Fitting an antibody to a charged face of a Clp ATPase domain

Charged side chains are comfortable in water, so a binder that covers them has to offer good partners in exchange. That is the problem posed by this site on a Clp ATPase C-terminal domain-containing protein, where many acidic residues mingle with arginines, lysines and a few greasy patches. Every structure here is a prediction, and every verdict on binding is computed from the modelled interface rather than measured.

Target: MDKVARAFRPEFLNRIDETIIFNPLGREELKEIANLMLNELEERLKQKDIVLDVSDDAVNVLCSEGYDPANGARPLKRAIERLIAEPLGEMILEGEIKQGDRVSVDADDKNLITFRNNGFVRKKCS

Starting antibody Fv: VH: EVQLVESGGVLVKPGGSLKLSCAASGFFFSRSAMSWVRQTPEKRLEWVATIFHPDDETYYTDDVKGRFTVSRDNARNNLFLQMSHLRSEDTGIYYCSRLNTPIGLYFWGRGTTLTVSS VL: DIQMTQSPTSLSVSVGETVTITCRISENVYDYVAWYQQKEGKSPQLLVYAADNLADGVPSRFSGSGSGTQYSLKINSLQSEDFGNYYCQHIYYAPGTFGGGTKVEIK

Modelled complex:
């Protein structure tokens, strides 16, 4: 059952016909929406032979930047574009990221989004 | 609250097989790089394996390649280390840990002890 | 593989002394060095990342330094809770090798 709630039902179980769950867009739902949006970005880059690894720590920063329950997922989409997609696009255009690369997107303990080409487990050439 | 709880460590004879588990909670497990690290009886730390998102690409220290397989079940928030052809040198405490690429291994489990002995 | 040479192997010191642990590395790791503390019976815990950044909640008496192939962890005015084992690790590429460890114990 999708999580929908209505706050105006004082005796929910006693009025079964009127039981409606209202669940405003919360932090957990925003993270799931972020996951879907990031999966799409990751698939587009995978088609260009670039593996994008966006961590949970980075997702938490995106959700904080894009948290606005009154405006749905639009602020989150803008945060992903500004903090991840646009910097990646610049790095690709300037040759810092090439086909075959793995790019790790993390956040440090000061909530700054970080990019590491070939990440911690960079494959050693040769 | 983040928790990592390893289990499955026991006494195993050389040549044997064993599967370790790590139960994770409090974070988006499927978007976390996860590592196994072991501590020898001499208290040395050795990185064993890492599994990445989104394609679950895996990396192993050379000593365990072909013998160990790291995997995970994202639906149940479990990390696994399948081990075969165990040697006495594999004896130690096995930790699972979260990896953050600018930081390192910033969350460690409690560890589970594997002893490989006749 | 990158070789990590940690020294000293052990230290016997008194509370209030200043301790320096060094990690020499066989090639440049571009400051991708972490330091860990492990107290008796506990799991390791992150102290320093990216050579000189203190992890959240770590006391200011700890500091990291270094660049290139040599990095250090310093404990100013060591406290009784600081006794234990310390490890450096590079996290530049696989395998993420650890130093051999340094046991810091009370004199």
């Amino acid at each position: 059952m999708d999580k929908v709630a209505r706050a105006f039902r004082p005796e929910f179980l006693n009025r079964i016909d009127e039981t409606i769950i209202f669940n405003p867009l919360g932090r957990e739902e925003l993270k799931e929406i972020a996951n879907l949006m990031l999966n799409e970005l990751e698939e587009r880059l995978k088609q260009k032979d670039i593996v994008l690894d966006v961590s949970d720590d980075a997702v938490n920063v995106l959700c904080s930047e894009g948290y606005d329950p009154a405006n749905g997922a639009r602020p989150l989409k803008r945060a992903i574009e500004r903090l991840i997609a646009e910097p990646l696009g610049e790095m690709i255009l300037e040759g810092e990221i090439k086909q075959g690369d793995r790019v790790s997107v993390d956040a440090d303990d000061k909530n700054l989004i970080t990019f590491r080409n070939n990440g911690f487990v960079r494959k050693k050439c040769s | 609250e983040v928790q990592l709880v390893e289990s499955g460590g026991v006494l195993v004879k050389p040549g044997g097989s064993l599967k370790l588990s790590c139960a994770a909670s409090g974070f988006f497990f499927s978007r976390s790089a996860m590592s196994w690290v072991r501590q020898t009886p001499e208290k040395r730390l050795e990185w064993v394996a890492t599994i990445f998102h989104p394609d679950d690409e895996t990396y192993y220290t050379d000593d365990v390649k072909g013998r160990f397989t790291v995997s995970r079940d994202n639906a149940r928030n479990n990390l696994f280390l399948q081990m075969s052809h165990l040697r006495s040198e594999d004896t130690g405490i096995y930790y699972c840990s979260r990896l953050n690429t600018p930081i390192g291994l910033y969350f460690w489990g409690r560890g589970t002890t594997l002893t490989v002995s006749s | 593989d990158i070789q990590m040479t940690q020294s000293p192997t052990s230290l016997s010191v008194s509370v209030g002394e200043t301790v320096t642990i060094t990690c020499r590395i066989s090639e440049n790791v571009y400051d991708y060095v972490a330091w860990y503390q492990q107290k008796e019976g506990k799991s390791p815990q992150l102290l320093v990342y990216a050579a000189d950044n203190l992890a959240d909640g770590v006391p200011s008496r700890f500091s990291g330094s270094g660049s290139g192939t040599q990095y250090s962890l310093k404990i100013n005015s060591l406290q009784s809770e600081d006794f234990g084992n310390y490890y450096c690790q590079h996290i530049y590429y696989a395998p993420g090798t650890f130093g051999g460890g340094t046991k810091v114990e009370i004199k």

Numbering is sequential along each chain. Antibody residues are marked heavy or light, and all others belong to the target. Each design is compared with its parent, the best design so far.

The first design is heavy E57S with light Y92E. The heavy glutamate, in CDR-H2, forms a salt bridge with target R102, while the CDR-L3 tyrosine hydrogen-bonds to R116 through its backbone. Predicted affinity decreases. No reliable pose emerges, though giving up the salt bridge is a plausible cost.

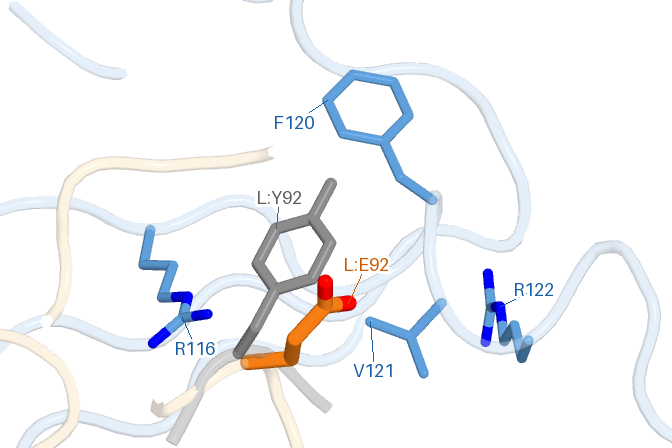
Light Y92E near target R116 and F120, with the old side chain gray, the new one orange and the target blue. Dashes in these pictures mark polar contacts in a single prediction; the text counts only contacts that most of the models share.

Light Y49F/L54M alters a framework tyrosine resting against target D109 and a CDR-L2 leucine that grazes the same aspartate. The pair is predicted to diminish binding sharply. The antibody's placement becomes uncertain; perhaps the tyrosine hydroxyl matters beside this acidic loop.

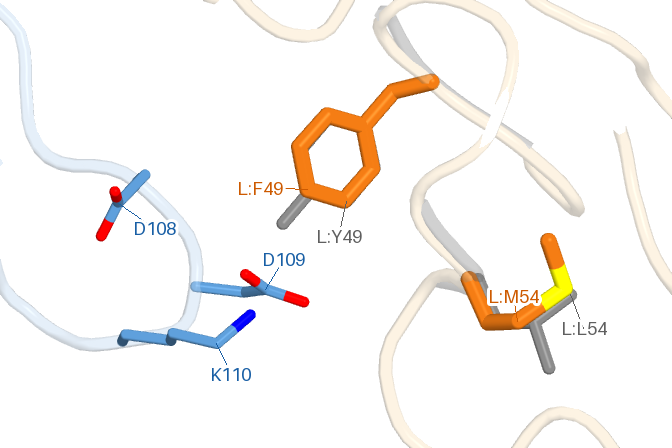
Light Y49F/L54M beside target D108, D109 and K110.

Next comes heavy F52K with light H90T/Y93F. Heavy F52 lies against target V121, and both light residues brush the loop around F120. This design underperforms badly in silico. It yields no trustworthy pose, but a charged lysine is probably a poor neighbour for valine.

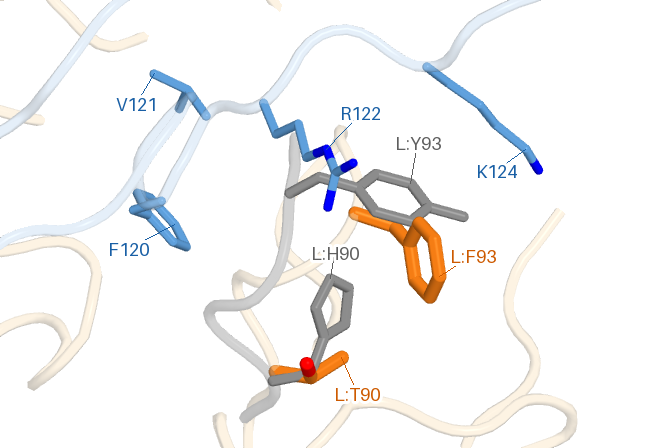
Light H90T/Y93F laid onto the parent's pose, near target F120, V121 and R122.

Heavy T101E is paired with light A94P. The CDR-H3 threonine hydrogen-bonds to target D106 and touches S104 and F120, while the alanine shares a backbone hydrogen bond with F120. Predicted affinity decreases steeply. With no dependable structure, chemistry suggests two suspects: glutamate could repel D106, and proline has no backbone NH to donate.

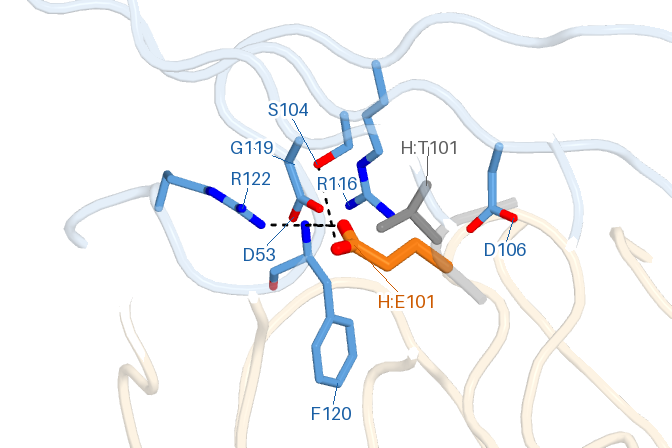
Heavy T101E among target S104, D106, R116 and F120.

Heavy Y106K with light Y93T replaces two tyrosines. The first hydrogen-bonds to target D57, and the second skims R116, F120 and V121. The modelled interface improves, and this becomes the parent. Heavy K106 forms a salt bridge with D109, while light T93 stays peripheral. The new charge pair may outweigh losses such as the hydrogen bond from heavy H53 to target D53, although neither change is tested alone.

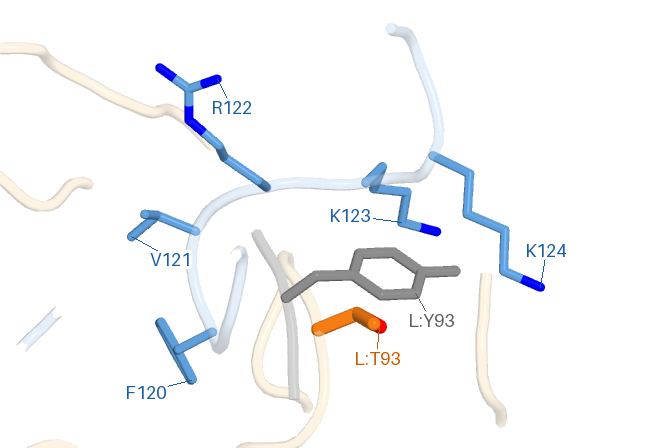
Light Y93T beside target F120, V121 and R122.

Heavy T101L with light Y32V changes the threonine bonded to target D106 and a CDR-L1 tyrosine that leans on R116. The combination is predicted to be harmful. Leucine keeps the backbone bonds and reaches F120 but loses the side-chain bond to D106, and valine scarcely meets R116. Added grease apparently cannot repay those losses.

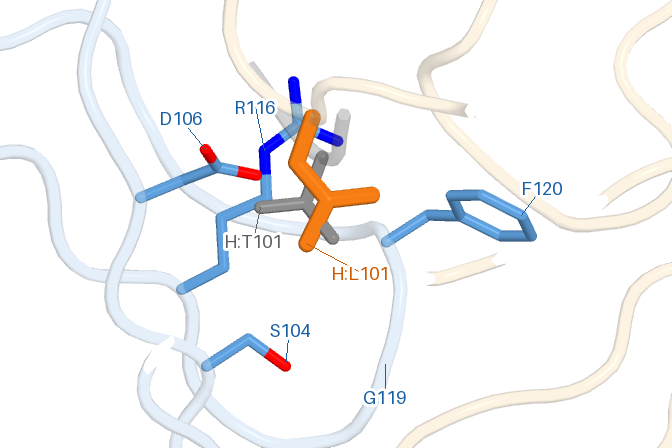
Heavy T101L with target D106, R116 and F120.

In heavy P54L/N100K, the outgoing proline sits against target V51 and D53, and the asparagine hydrogen-bonds to D57, D106 and the backbone of A107. The changes are predicted to diminish binding greatly. No clear pose results, but lysine may be unable to reproduce the compact amide's bonds, however suitable its charge.

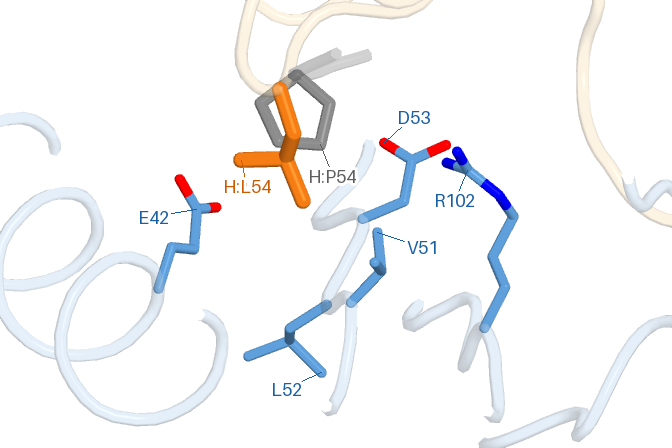
Heavy P54L near target E42, V51 and D53.

Heavy R31Y/Y59I follows. The CDR-H1 arginine pairs with target E42, hydrogen-bonds to N35, N39 and the V54 backbone, and rests on L38. Heavy Y59 touches V121. Predicted affinity decreases markedly. The binding geometry is left unresolved, plausibly because tyrosine offers neither arginine's charge nor its fan of hydrogen-bond donors.

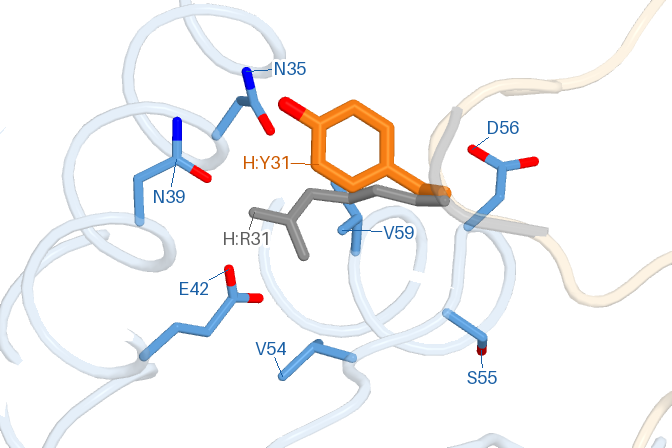
Heavy R31Y laid onto the parent's pose, among target N35, N39 and E42.

Heavy S32N and light P95G change residues in glancing contact with target D56 and K123, respectively. The design underperforms in silico. Asparagine still only grazes D56, glycine has no lasting contact, and small gains and losses appear elsewhere. These contacts do not explain the result.

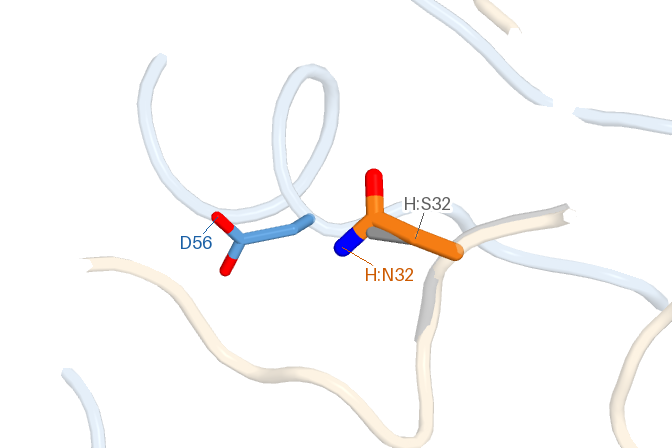
Heavy S32N next to target D56.

Heavy F52N/H53K changes neighbours in CDR-H2. The phenylalanine lies against target R102 and V121, and the histidine touches D53 while its backbone bonds to R102. The modelled interface deteriorates severely. Lysine gains a salt bridge to D53 and asparagine bonds to the V121 backbone, but the ring's packing on R102 disappears, and heavy P54 and T101 lose contacts. The new polar links may not compensate for a looser fit.

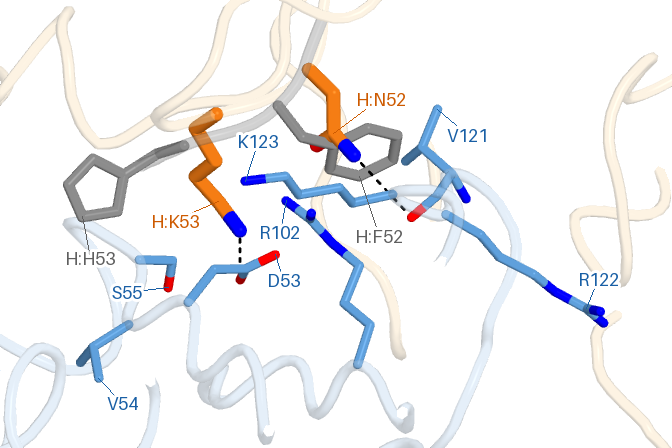
Heavy F52N/H53K with target D53, R102 and V121.

Heavy R31H/Y59W revisits the arginine held by target N35, N39 and E42, and the tyrosine on V121. This pair is predicted to be very harmful. No convincing pose is found. Histidine, short and mostly neutral, probably cannot span the arginine's partners, though the bulky tryptophan could also contribute.

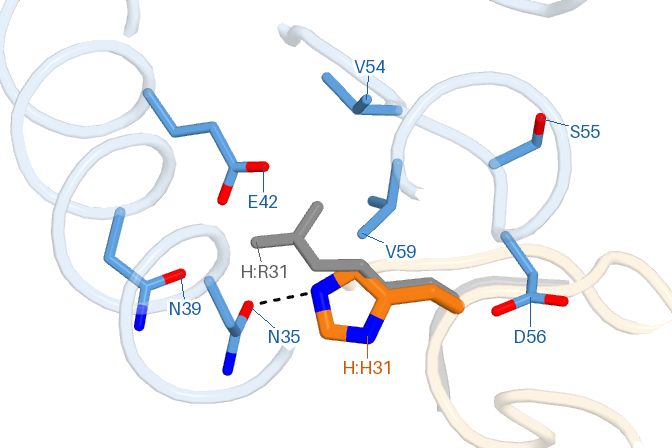
Heavy R31H among target N35, N39, E42 and D56.

Heavy H53R/P54V swaps two residues that rest on target D53, the proline also touching V51. The changes are predicted to be harmless but no help, so the parent stays. Arginine makes salt bridges with E42 and D53, and valine preserves the proline's packing. Losing the bridge from heavy D55 to target R102 may cancel the gain.

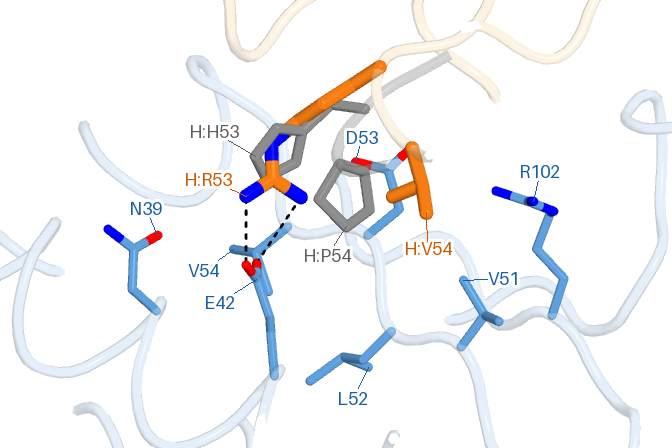
Heavy H53R/P54V near target E42, V51, D53 and R102.

Heavy F28I/P54K replaces that same proline and a CDR-H1 phenylalanine lying across target K31, N35 and D56. Predicted affinity decreases. Lysine reaches E42 for a salt bridge, but isoleucine misses N35, so the reduced cover on the helix may be the cost.

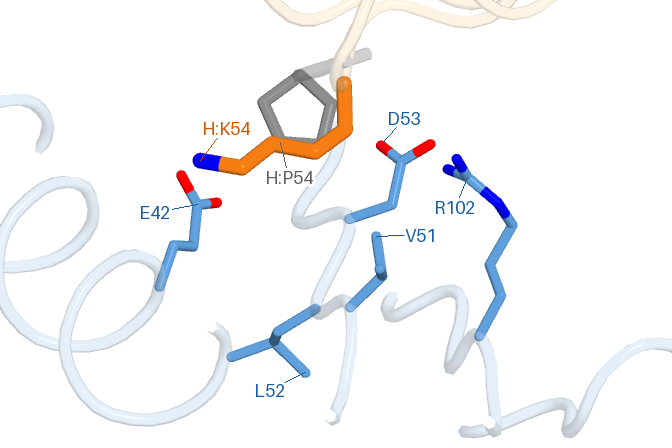
Heavy P54K beside target E42, V51 and D53.

Heavy P54G/P102E comes with light Y30K. Heavy P54 contacts target V51 and D53, heavy P102 contacts D106 and T114, and the tyrosine has no steady partner. This design outperforms the parent in silico and replaces it. Glycine only skims the target, glutamate keeps the T114 contact, and lysine finds no regular partner. The contacts offer no clear explanation, though removing two prolines might let the loops relax.

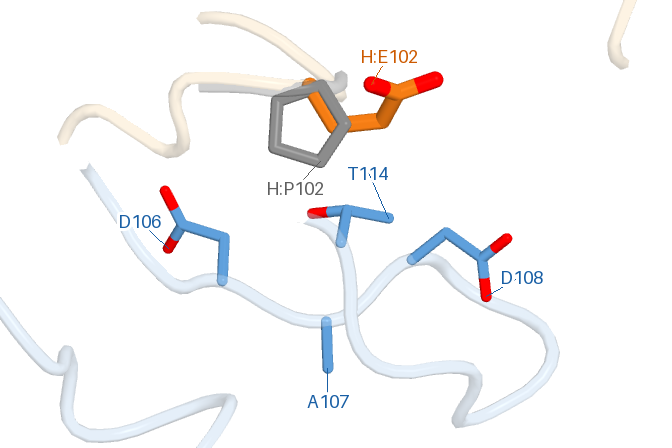
Heavy P102E near target D106, D108 and T114.

Heavy R31K/G54V/D55E changes the arginine bound to the target helix, the glycine near D53, and an aspartate that touches V51 and pairs with R102. The modelled interface deteriorates. Valine settles on V51 and D53, and glutamate pairs with K46. Lysine retains the E42 salt bridge but drops the hydrogen bonds to N35, N39 and target V54, suggesting that charge alone cannot replace arginine.

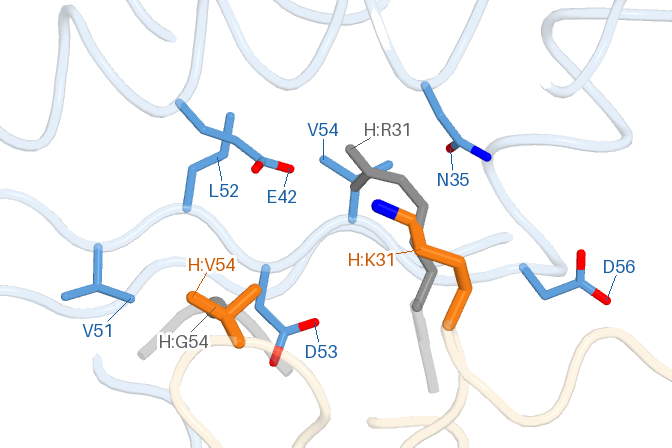
Heavy R31K/G54V with target N35, E42, V51 and D53.

Heavy G54M with light Y92D replaces the glycine that brushes target L52 and D53, and the tyrosine whose backbone bonds to R116. Together they are predicted to boost binding, and both are kept. Methionine lies across E42, V51 and D53, while aspartate adds a salt bridge to R116 and a backbone bond to F120. Heavy H53 also bonds to E42, and heavy D55 switches from R102 to K46. Fuller packing and charge pairing could both contribute.

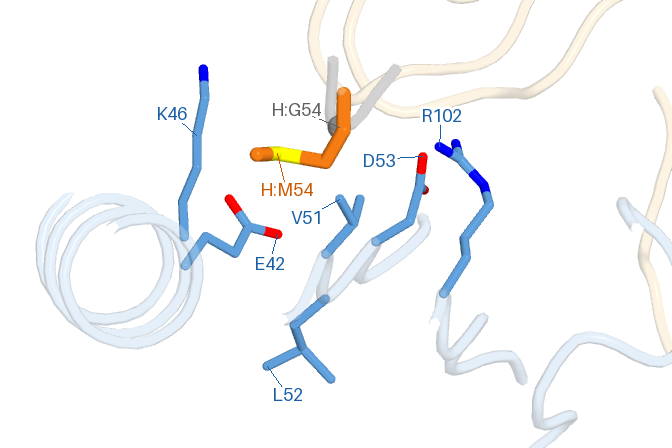
Heavy G54M among target E42, K46, V51 and D53.

That design is the best overall, far outperforming the start in silico, and its interface is predicted with confidence. It carries heavy P54M/P102E/Y106K and light Y30K/Y92D/Y93T.

Final sequence: VH: EVQLVESGGVLVKPGGSLKLSCAASGFFFSRSAMSWVRQTPEKRLEWVATIFHMDDETYYTDDVKGRFTVSRDNARNNLFLQMSHLRSEDTGIYYCSRLNTEIGLKFWGRGTTLTVSS VL: DIQMTQSPTSLSVSVGETVTITCRISENVKDYVAWYQQKEGKSPQLLVYAADNLADGVPSRFSGSGSGTQYSLKINSLQSEDFGNYYCQHIDTAPGTFGGGTKVEIK

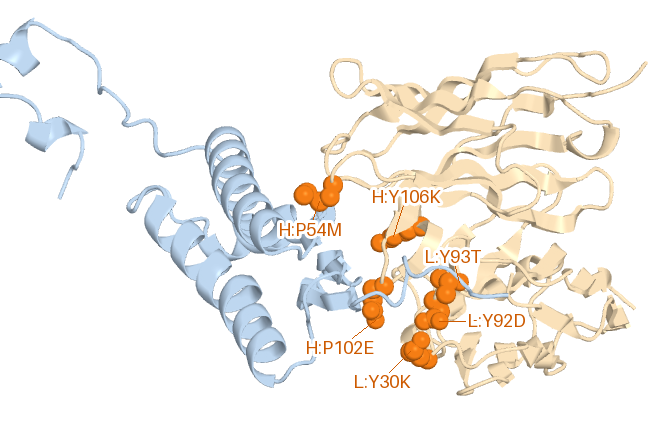
The final complex, with the target pale blue, the antibody pale orange and the changed side chains as orange spheres.

What does this target want? Changes always come in groups here, so lessons about single positions are inferences. The predictions favor arginine at heavy 31, tying together target N35, N39 and E42, and compact polar side chains at heavy 100 and 101 to hydrogen-bond with D106. They favor keeping the aromatic rings of heavy F28 on the helix, heavy F52 and Y59 on V121, light Y32 on R116 and light Y49 on D109.

Around these, the preferred designs match charges locally: heavy R98 with target D56 and D57, heavy K106 with D109, heavy E57 with R102, and light D92 with R116. Heavy 54 accepts varied residues, with flexible methionine filling the space in the best design. The predictions argue against a proline at light 94, an acid at heavy 101, and trading away a ring or a hydrogen-bond network, even when a new salt bridge comes with the trade.